Refining a minibinder against a RelE/ParE family toxin

The starting design is a helical minibinder of 75 residues that rests mainly through its second and third helices on the target, a bacterial RelE/ParE family toxin from a type II toxin-antitoxin system. All structures and binding effects described here are computed, not measured.

Target sequence: MQIKILSSAESDLEEGYGFYAANSLELADYFLDSLYSDIGSLAIYGGIHPIIFGYYRLVSKRFPFAVYYRMSQNIVLVMAVLDCRRNPSWIHKRLMQS

Starting binder: MAQEIYKKLYEKLGKGEDAQDAFGQFEIELFKAGLRDKFDKSVELFNEKYFEEDYEFLGEFLEKNREEFEKIINQ

Modelled complex:
Amino acid sequence: MQIKILSSAESDLEEGYGFYAANSLELADYFLDSLYSDIGSLAIYGGIHPIIFGYYRLVSKRFPFAVYYRMSQNIVLVMAVLDCRRNPSWIHKRLMQS
Amino acid sequence: MAQEIYKKLYEKLGKGEDAQDAFGQFEIELFKAGLRDKFDKSVELFNEKYFEEDYEFLGEFLEKNREEFEKIINQ
């Protein structure tokens, strides 16, 4: 499957990186590597995850973040990468704006 | 060191500090202290229970699972 990371998800990743980088560049690098690895897994596992608020939700293996994506004709569209520690209603509103 | 990080999390929650920030700092401090396995286990506990048990608020989750986080820290 082909993976496309939309600009909204790229911005989410940049925000997460910045949060961790303010405290530890090593942790920030680990975050980014881990999230890209999780996203990369969708080339094989796209479509198997639960649907939450109208999106497939992949919970990151190593960080309390989730990758929200949709599928169109063998293309995985990564639309958001959100901190799971946020209030669920905030996450819902954020995803409805997509 | 690990016990102090655990204590600080729940002190912040008791003061009414934002749970997302407090838990975030807890995880960051575990990583910076070289406690990578405790960092990983804390994330695993969150990922397993937070969504499965349908928590609406992070603070509620952290308080109800205080003993589980303490077990992780004391391993």

On binder helix 2, Ile28 and Phe31 cover the target surface around Leu27, while Gln20, Phe23 and Glu27 meet target Arg85. On helix 3, Phe39, Val43 and Phe46 lie along target Phe63 and Pro64. Each design is made from the parent sequence, the best so far, and its mutations are kept only if it improves on that parent.

The first design changes Ile28 to Met and Asn47 to Met. Interaction with the target is predicted to be strongly disfavoured. In the parent, Ile28 nestles among target Phe19, Tyr20, Asn23 and Leu27, and Asn47 hydrogen bonds to the backbone of target Ser60. Methionine cannot donate such a bond, but the variant has no reliable placement, and neither mutation can be singled out.

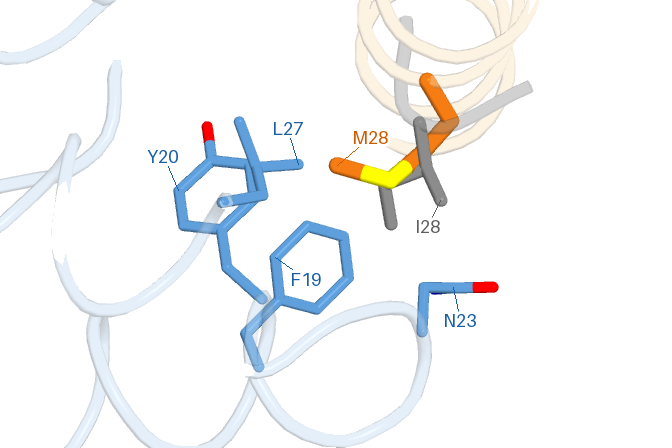
Ile28 to Met, with the old side chain gray, the new one orange, and target Phe19, Tyr20, Asn23 and Leu27 blue. The close-ups each come from a single predicted structure, whose polar contacts are dashed; the text goes by what most predictions agree on, which may be fewer bonds.

With Asp37 to Lys and Phe39 to Met, the modelled hold is looser than the parent's. Position 37 makes no lasting contact either way. Met39 still meets target Leu27 but loses Phe63, and binder Ile28 also loses target Leu27, suggesting that the aromatic ring fills this patch better.

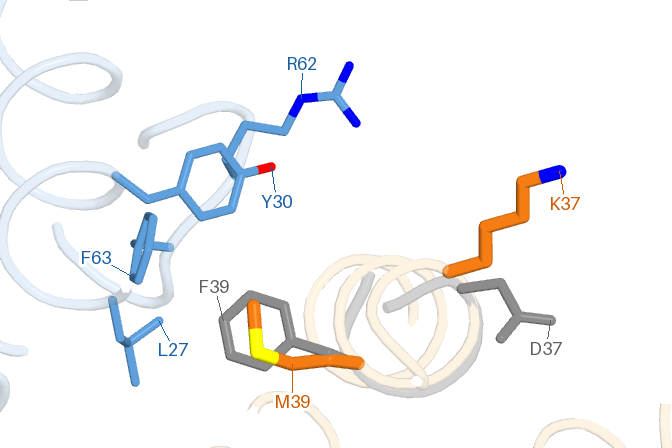
Phe39 to Met and Asp37 to Lys, with target Leu27, Tyr30, Arg62 and Phe63.

The binder bearing Gln20 to Tyr, Arg36 to Lys and Glu70 to Leu is expected to stick better than the parent. Binder Tyr20 keeps glutamine's contacts and adds packing against its hydrogen-bond partner, target Asp83. Target Tyr30 gains hydrogen bonds from Lys36 and Asp40 and packing from Phe39, while Asn47 gains a bond to the backbone of target Phe63. Leu70 stays out of the interface, so the other two mutations are likelier contributors. All three enter the parent sequence.

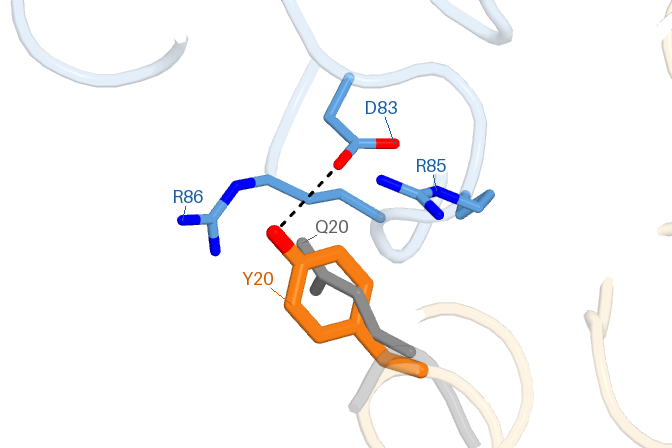
Gln20 to Tyr, with target Asp83, Arg85 and Arg86.

Leu58 to Gln, in helix 4, appears to impair predicted binding. Leucine's contact with target Arg85 disappears, and binder Phe46 loses target Cys84. A nonpolar side chain here may support the neighbouring packing.

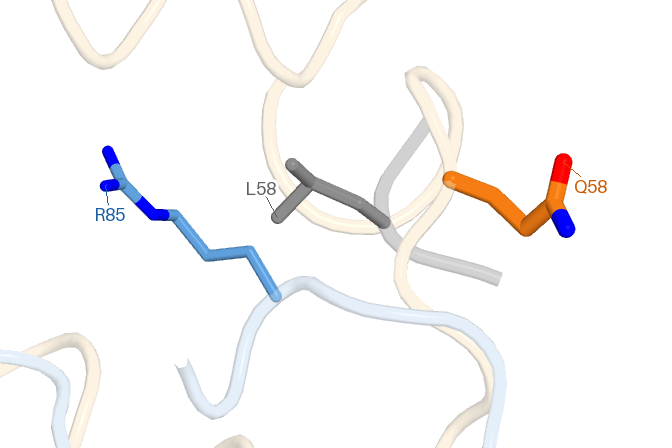
Leu58 to Gln, with target Arg85.

Under Gln25 to Glu, the computed interaction is essentially unaffected. Glutamine only grazes target Asn23, and glutamate finds no regular partner, so little is lost.

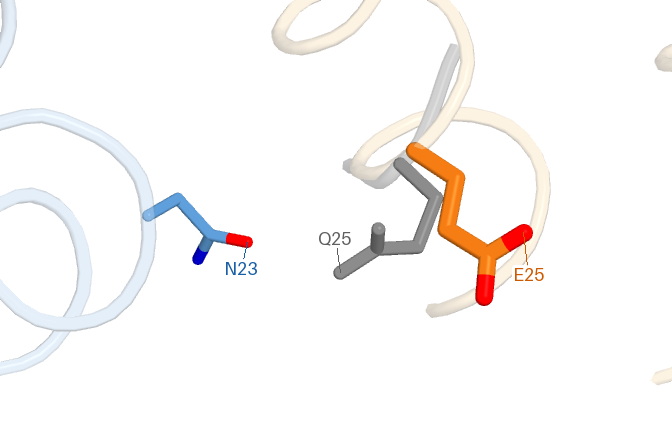
Gln25 to Glu, with target Asn23.

With Tyr20 to Asp, Ile28 to Leu and Glu56 to Ile, the predicted hold is far looser. No dependable bound arrangement emerges. Asp20 would remove the ring and put a negative charge near target Asp83, a plausible cause, although altered packing at position 28 could contribute. Glu56 only brushes target Pro88 in the parent.

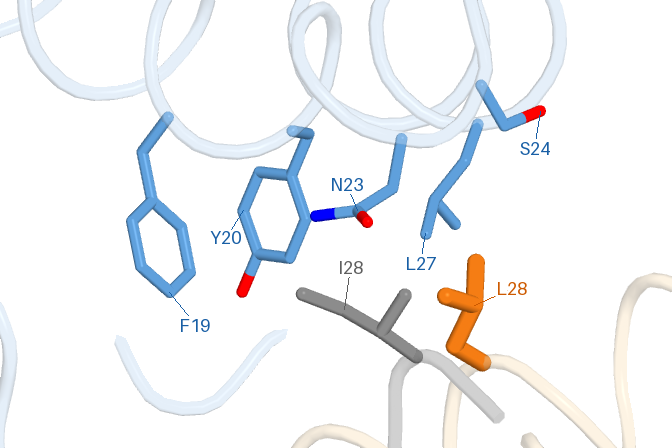
Ile28 to Leu, with target Phe19, Tyr20, Asn23, Ser24 and Leu27.

The binder bearing Gln25 to Ser and Phe46 to Asp is predicted to stick far worse, and its position on the target is uncertain. Gln25 is peripheral, whereas Phe46 lies against target Pro64, Cys84 and Arg85. Burying a small charged group in place of that ring is probably the greater cost.

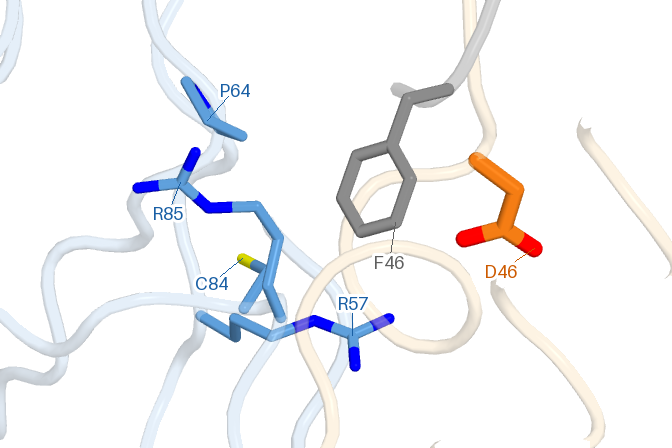
Phe46 to Asp, overlaid on the parent's pose, with target Arg57, Pro64, Cys84 and Arg85.

Together, Phe31 to Asp, Val43 to Ile and Leu58 to Glu appear to impair modelled binding severely, leaving no credible complex. In the parent, Phe31 covers target Glu26, Leu27 and Tyr30, and Val43 fits against target Arg62, Phe63 and Pro64. Acids replace two nonpolar contact residues, and Asp31 might repel target Glu26. The effect of Ile43 cannot be separated.

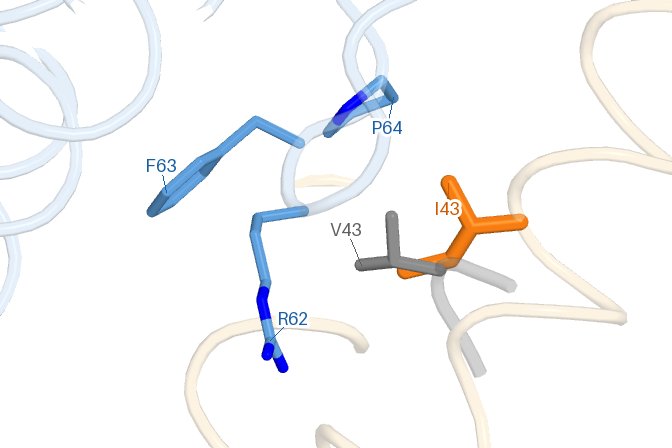
Val43 to Ile, with target Arg62, Phe63 and Pro64.

Under Phe31 to Thr and Phe51 to Gln, interaction is expected to be strongly disfavoured. The variant cannot be placed reliably. Smaller, polar side chains presumably weaken two patches at once: that of Phe31, and that of Phe51 on target Arg57, Val59 and Cys84.

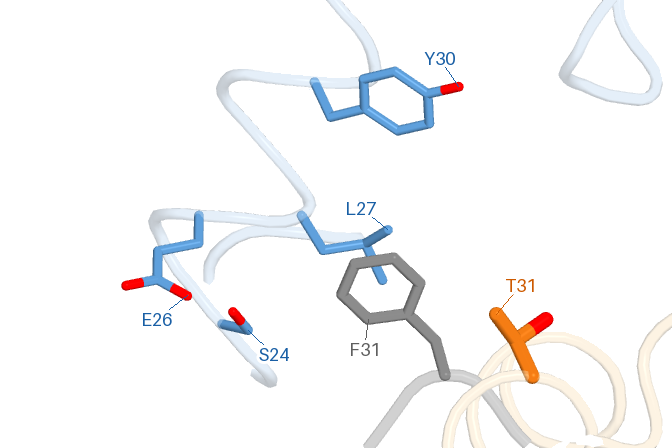
Phe31 to Thr, with target Ser24, Glu26, Leu27 and Tyr30.

Judged against the parent, Glu27 to Asp gives a looser computed hold. Both acids form a salt bridge with target Arg85, so the contacts do not explain why the shorter one fares worse.

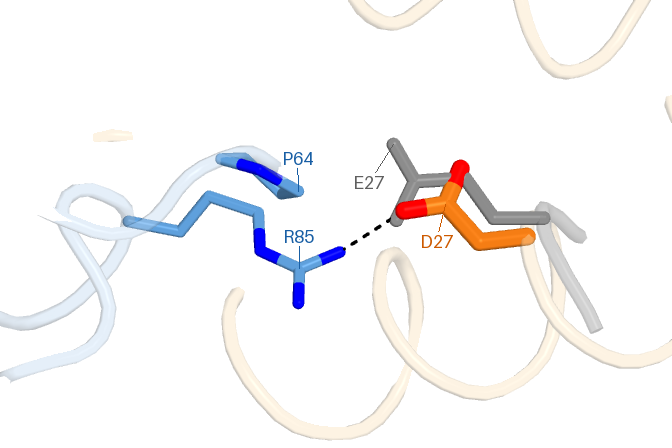
Glu27 to Asp, with target Pro64 and Arg85.

The binder bearing Gly24 to Ser is predicted to stick far better than the parent. Glycine scarcely reaches target Arg85, while serine rests against target Phe19. A small side chain may fill a gap, and replacing flexible glycine may also steady helix 2. The gain belongs to this mutation alone, and it joins the parent sequence.

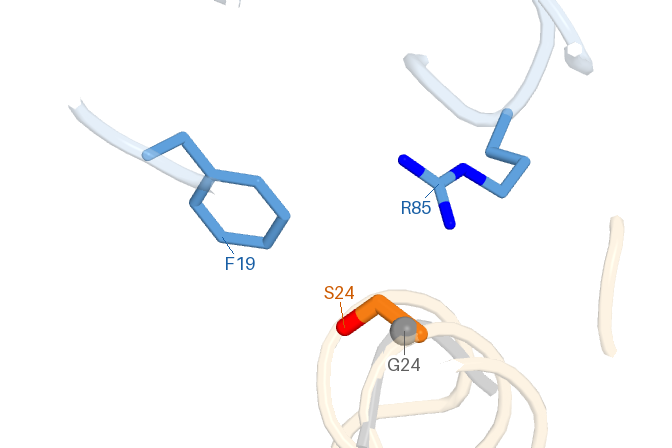
Gly24 to Ser, with target Phe19 and Arg85.

Glu52 to Ser appears to have no real effect on predicted binding. Neither side chain consistently engages the target from this helix 3 position, and Glu52 stays.

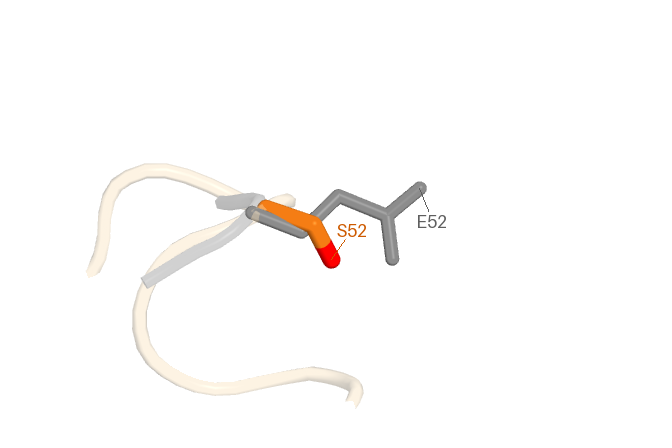
Glu52 to Ser, with no target residue near enough to draw.

Under Phe57 to Glu and Glu60 to Asp, the modelled interaction is about the same. Neither position holds the target directly. Elsewhere, binder Lys32 bonds to the backbone of target Asn23 and binder Tyr55 meets target Pro88, while binder Tyr20 loses target Arg86. These shifts may offset one another.

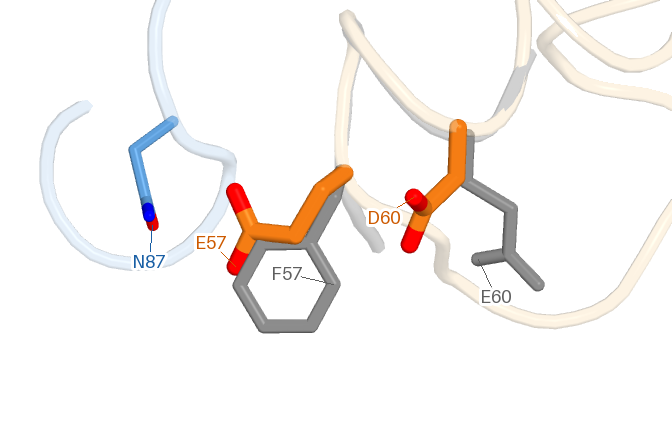
Phe57 to Glu and Glu60 to Asp, with target Asn87.

With Glu27 to Leu and Phe51 to Ile, the predicted hold is far firmer. Binder Leu27 gives up the salt bridge and only skims target Pro64 and Arg85, but binder Ser24 now hydrogen bonds to that arginine. Ile51 keeps target Val59 and Cys84, adds Pro64, and makes a backbone hydrogen bond to Arg57. Nearby, binder Glu52 meets target Val59, and binder Asp54 forms a salt bridge with target Arg57. The smaller isoleucine may let this end of helix 3 settle closer, though neither mutation is tested alone. Both enter the parent sequence.

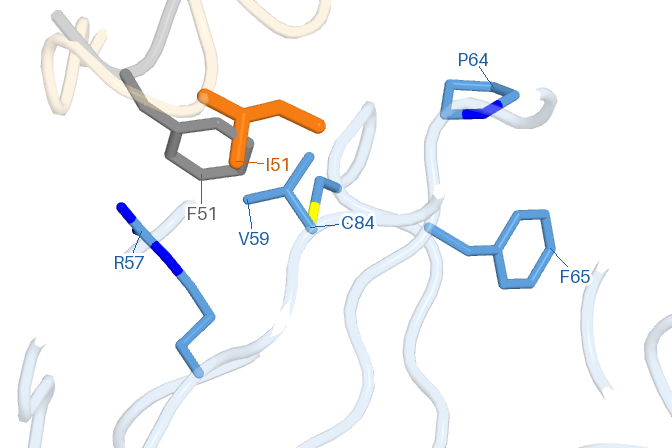
Phe51 to Ile, with target Arg57, Val59, Pro64, Phe65 and Cys84.

The binder bearing Glu56 to Ser is expected to stick about as well as the parent. Either loop residue makes only glancing contact with target Pro88, so its identity seems to matter little.

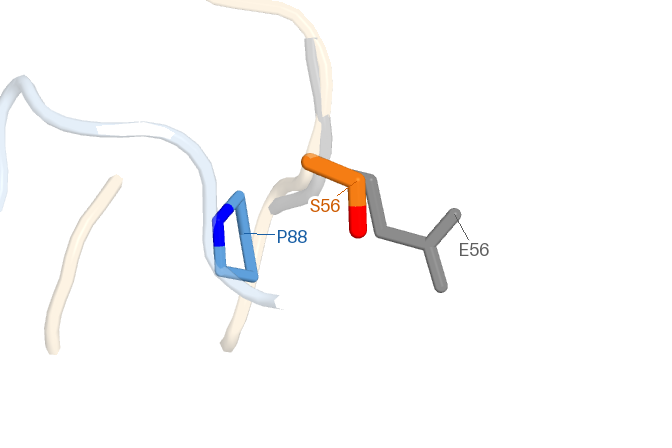
Glu56 to Ser, with target Pro88.

Ile28 to Leu with Lys32 to Asp appears to leave computed binding about unchanged. Leu28 keeps target Asn23 and trades target Phe19 and Leu27 for target Tyr20. Asp32, like lysine, hydrogen bonds to target Asn23. This tolerance points toward Asp20 as the problem in the earlier Leu28 design, although the parent has since changed.

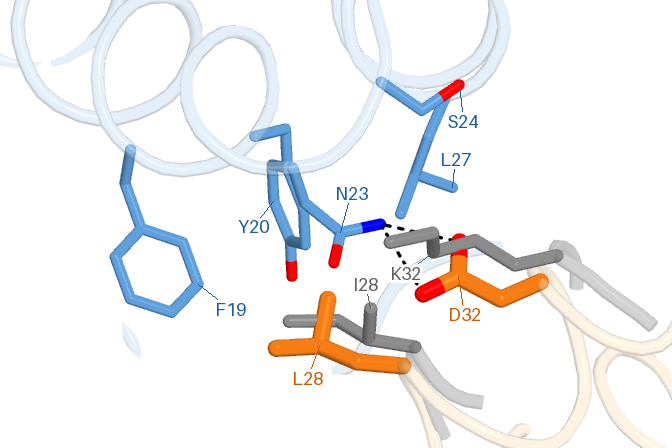
Ile28 to Leu and Lys32 to Asp, with target Phe19, Tyr20, Asn23 and Leu27.

Under Phe31 to Tyr, Lys32 to Tyr and Asp54 to Ser, interaction is predicted to be disfavoured. Tyr31 preserves the ring's contacts, but Tyr32 loses the bond to the backbone of target Asn23, and Ser54 loses the salt bridge with target Arg57. These missing polar links are the likeliest explanation.

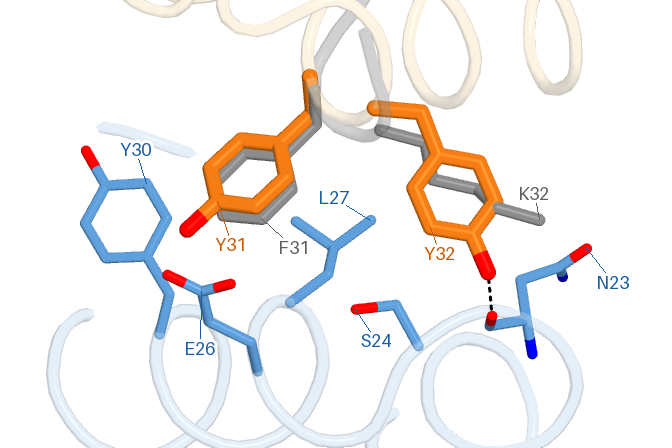
Phe31 to Tyr and Lys32 to Tyr, with target Asn23, Ser24, Glu26, Leu27 and Tyr30.

With Leu27 to Ile and Phe46 to Trp, the modelled hold is far looser. Ile27 packs against target Pro64, and Trp46 keeps target Pro64 and Cys84 but loses Arg85, which binder Leu58 now meets. Binder Ile51 loses its backbone bond to target Arg57 and its contacts with Pro64 and Cys84, suggesting that the larger ring crowds it out.

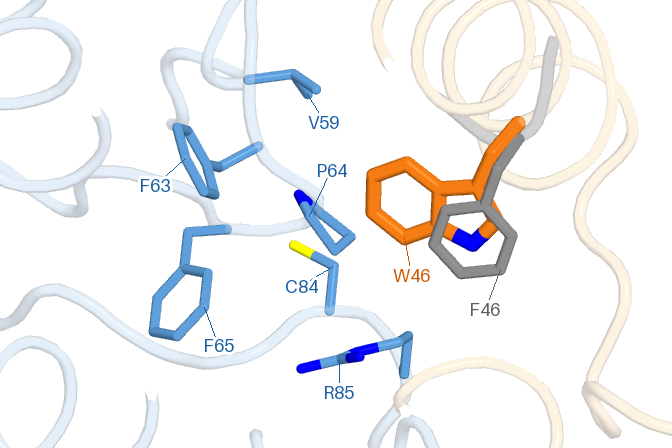
Phe46 to Trp, with target Val59, Phe63, Pro64, Phe65, Cys84 and Arg85.

The binder bearing Leu27 to Val, Phe46 to Ile and Ile51 to Gln is predicted to stick far worse, with no trustworthy bound structure. In the parent, Phe46 and Ile51 share target Pro64 and Cys84. Shrinking one and making the other polar probably undoes that packing, and Val27 may also contribute.

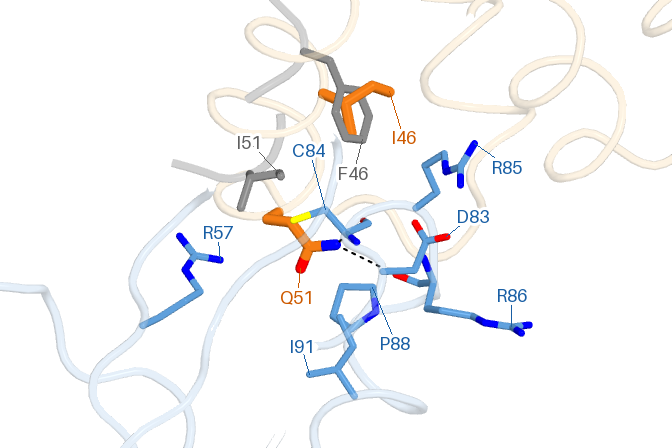
Ile51 to Gln and Phe46 to Ile, with target Arg57, Cys84, Arg85 and neighbours.

The best design therefore carries Gln20 to Tyr, Gly24 to Ser, Glu27 to Leu, Arg36 to Lys, Phe51 to Ile and Glu70 to Leu. It is predicted to bind far better than the start, through a confidently modelled interface.

Final binder: MAQEIYKKLYEKLGKGEDAYDAFSQFLIELFKAGLKDKFDKSVELFNEKYIEEDYEFLGEFLEKNREEFLKIINQ

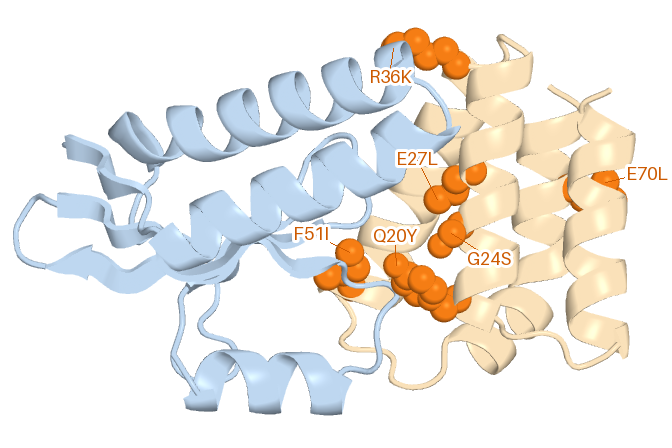
The final complex, with the target pale blue, the binder pale orange, and side chains that differ from the start as orange spheres.

For this target, the predictions favour a nonpolar face across two helices. It has an aliphatic residue at binder position 28 and rings at 31 and 39 over the target stretch from Phe19 to Tyr30, with Val43 and Phe46 around target Pro64. They also favour serine over glycine at 24, and the pairing of leucine at 27 with isoleucine at 51, even at the cost of a salt bridge. Polar links complete the favoured interface: binder Tyr20 to target Asp83, Ser24 to Arg85, Lys32 to Asn23, Lys36 and Asp40 to Tyr30, Asn47 to the backbone of Ser60 and Phe63, and Asp54 to Arg57.

The predictions disfavour Asp27 and Gln58 in the binder, each tested alone. They also disfavour designs with aspartate at 20, small polar residues at 31, methionine at 39 or 47, glutamine at 51, or any tested replacement of Phe46, though these warnings rest on combined mutations and are less certain for any one position.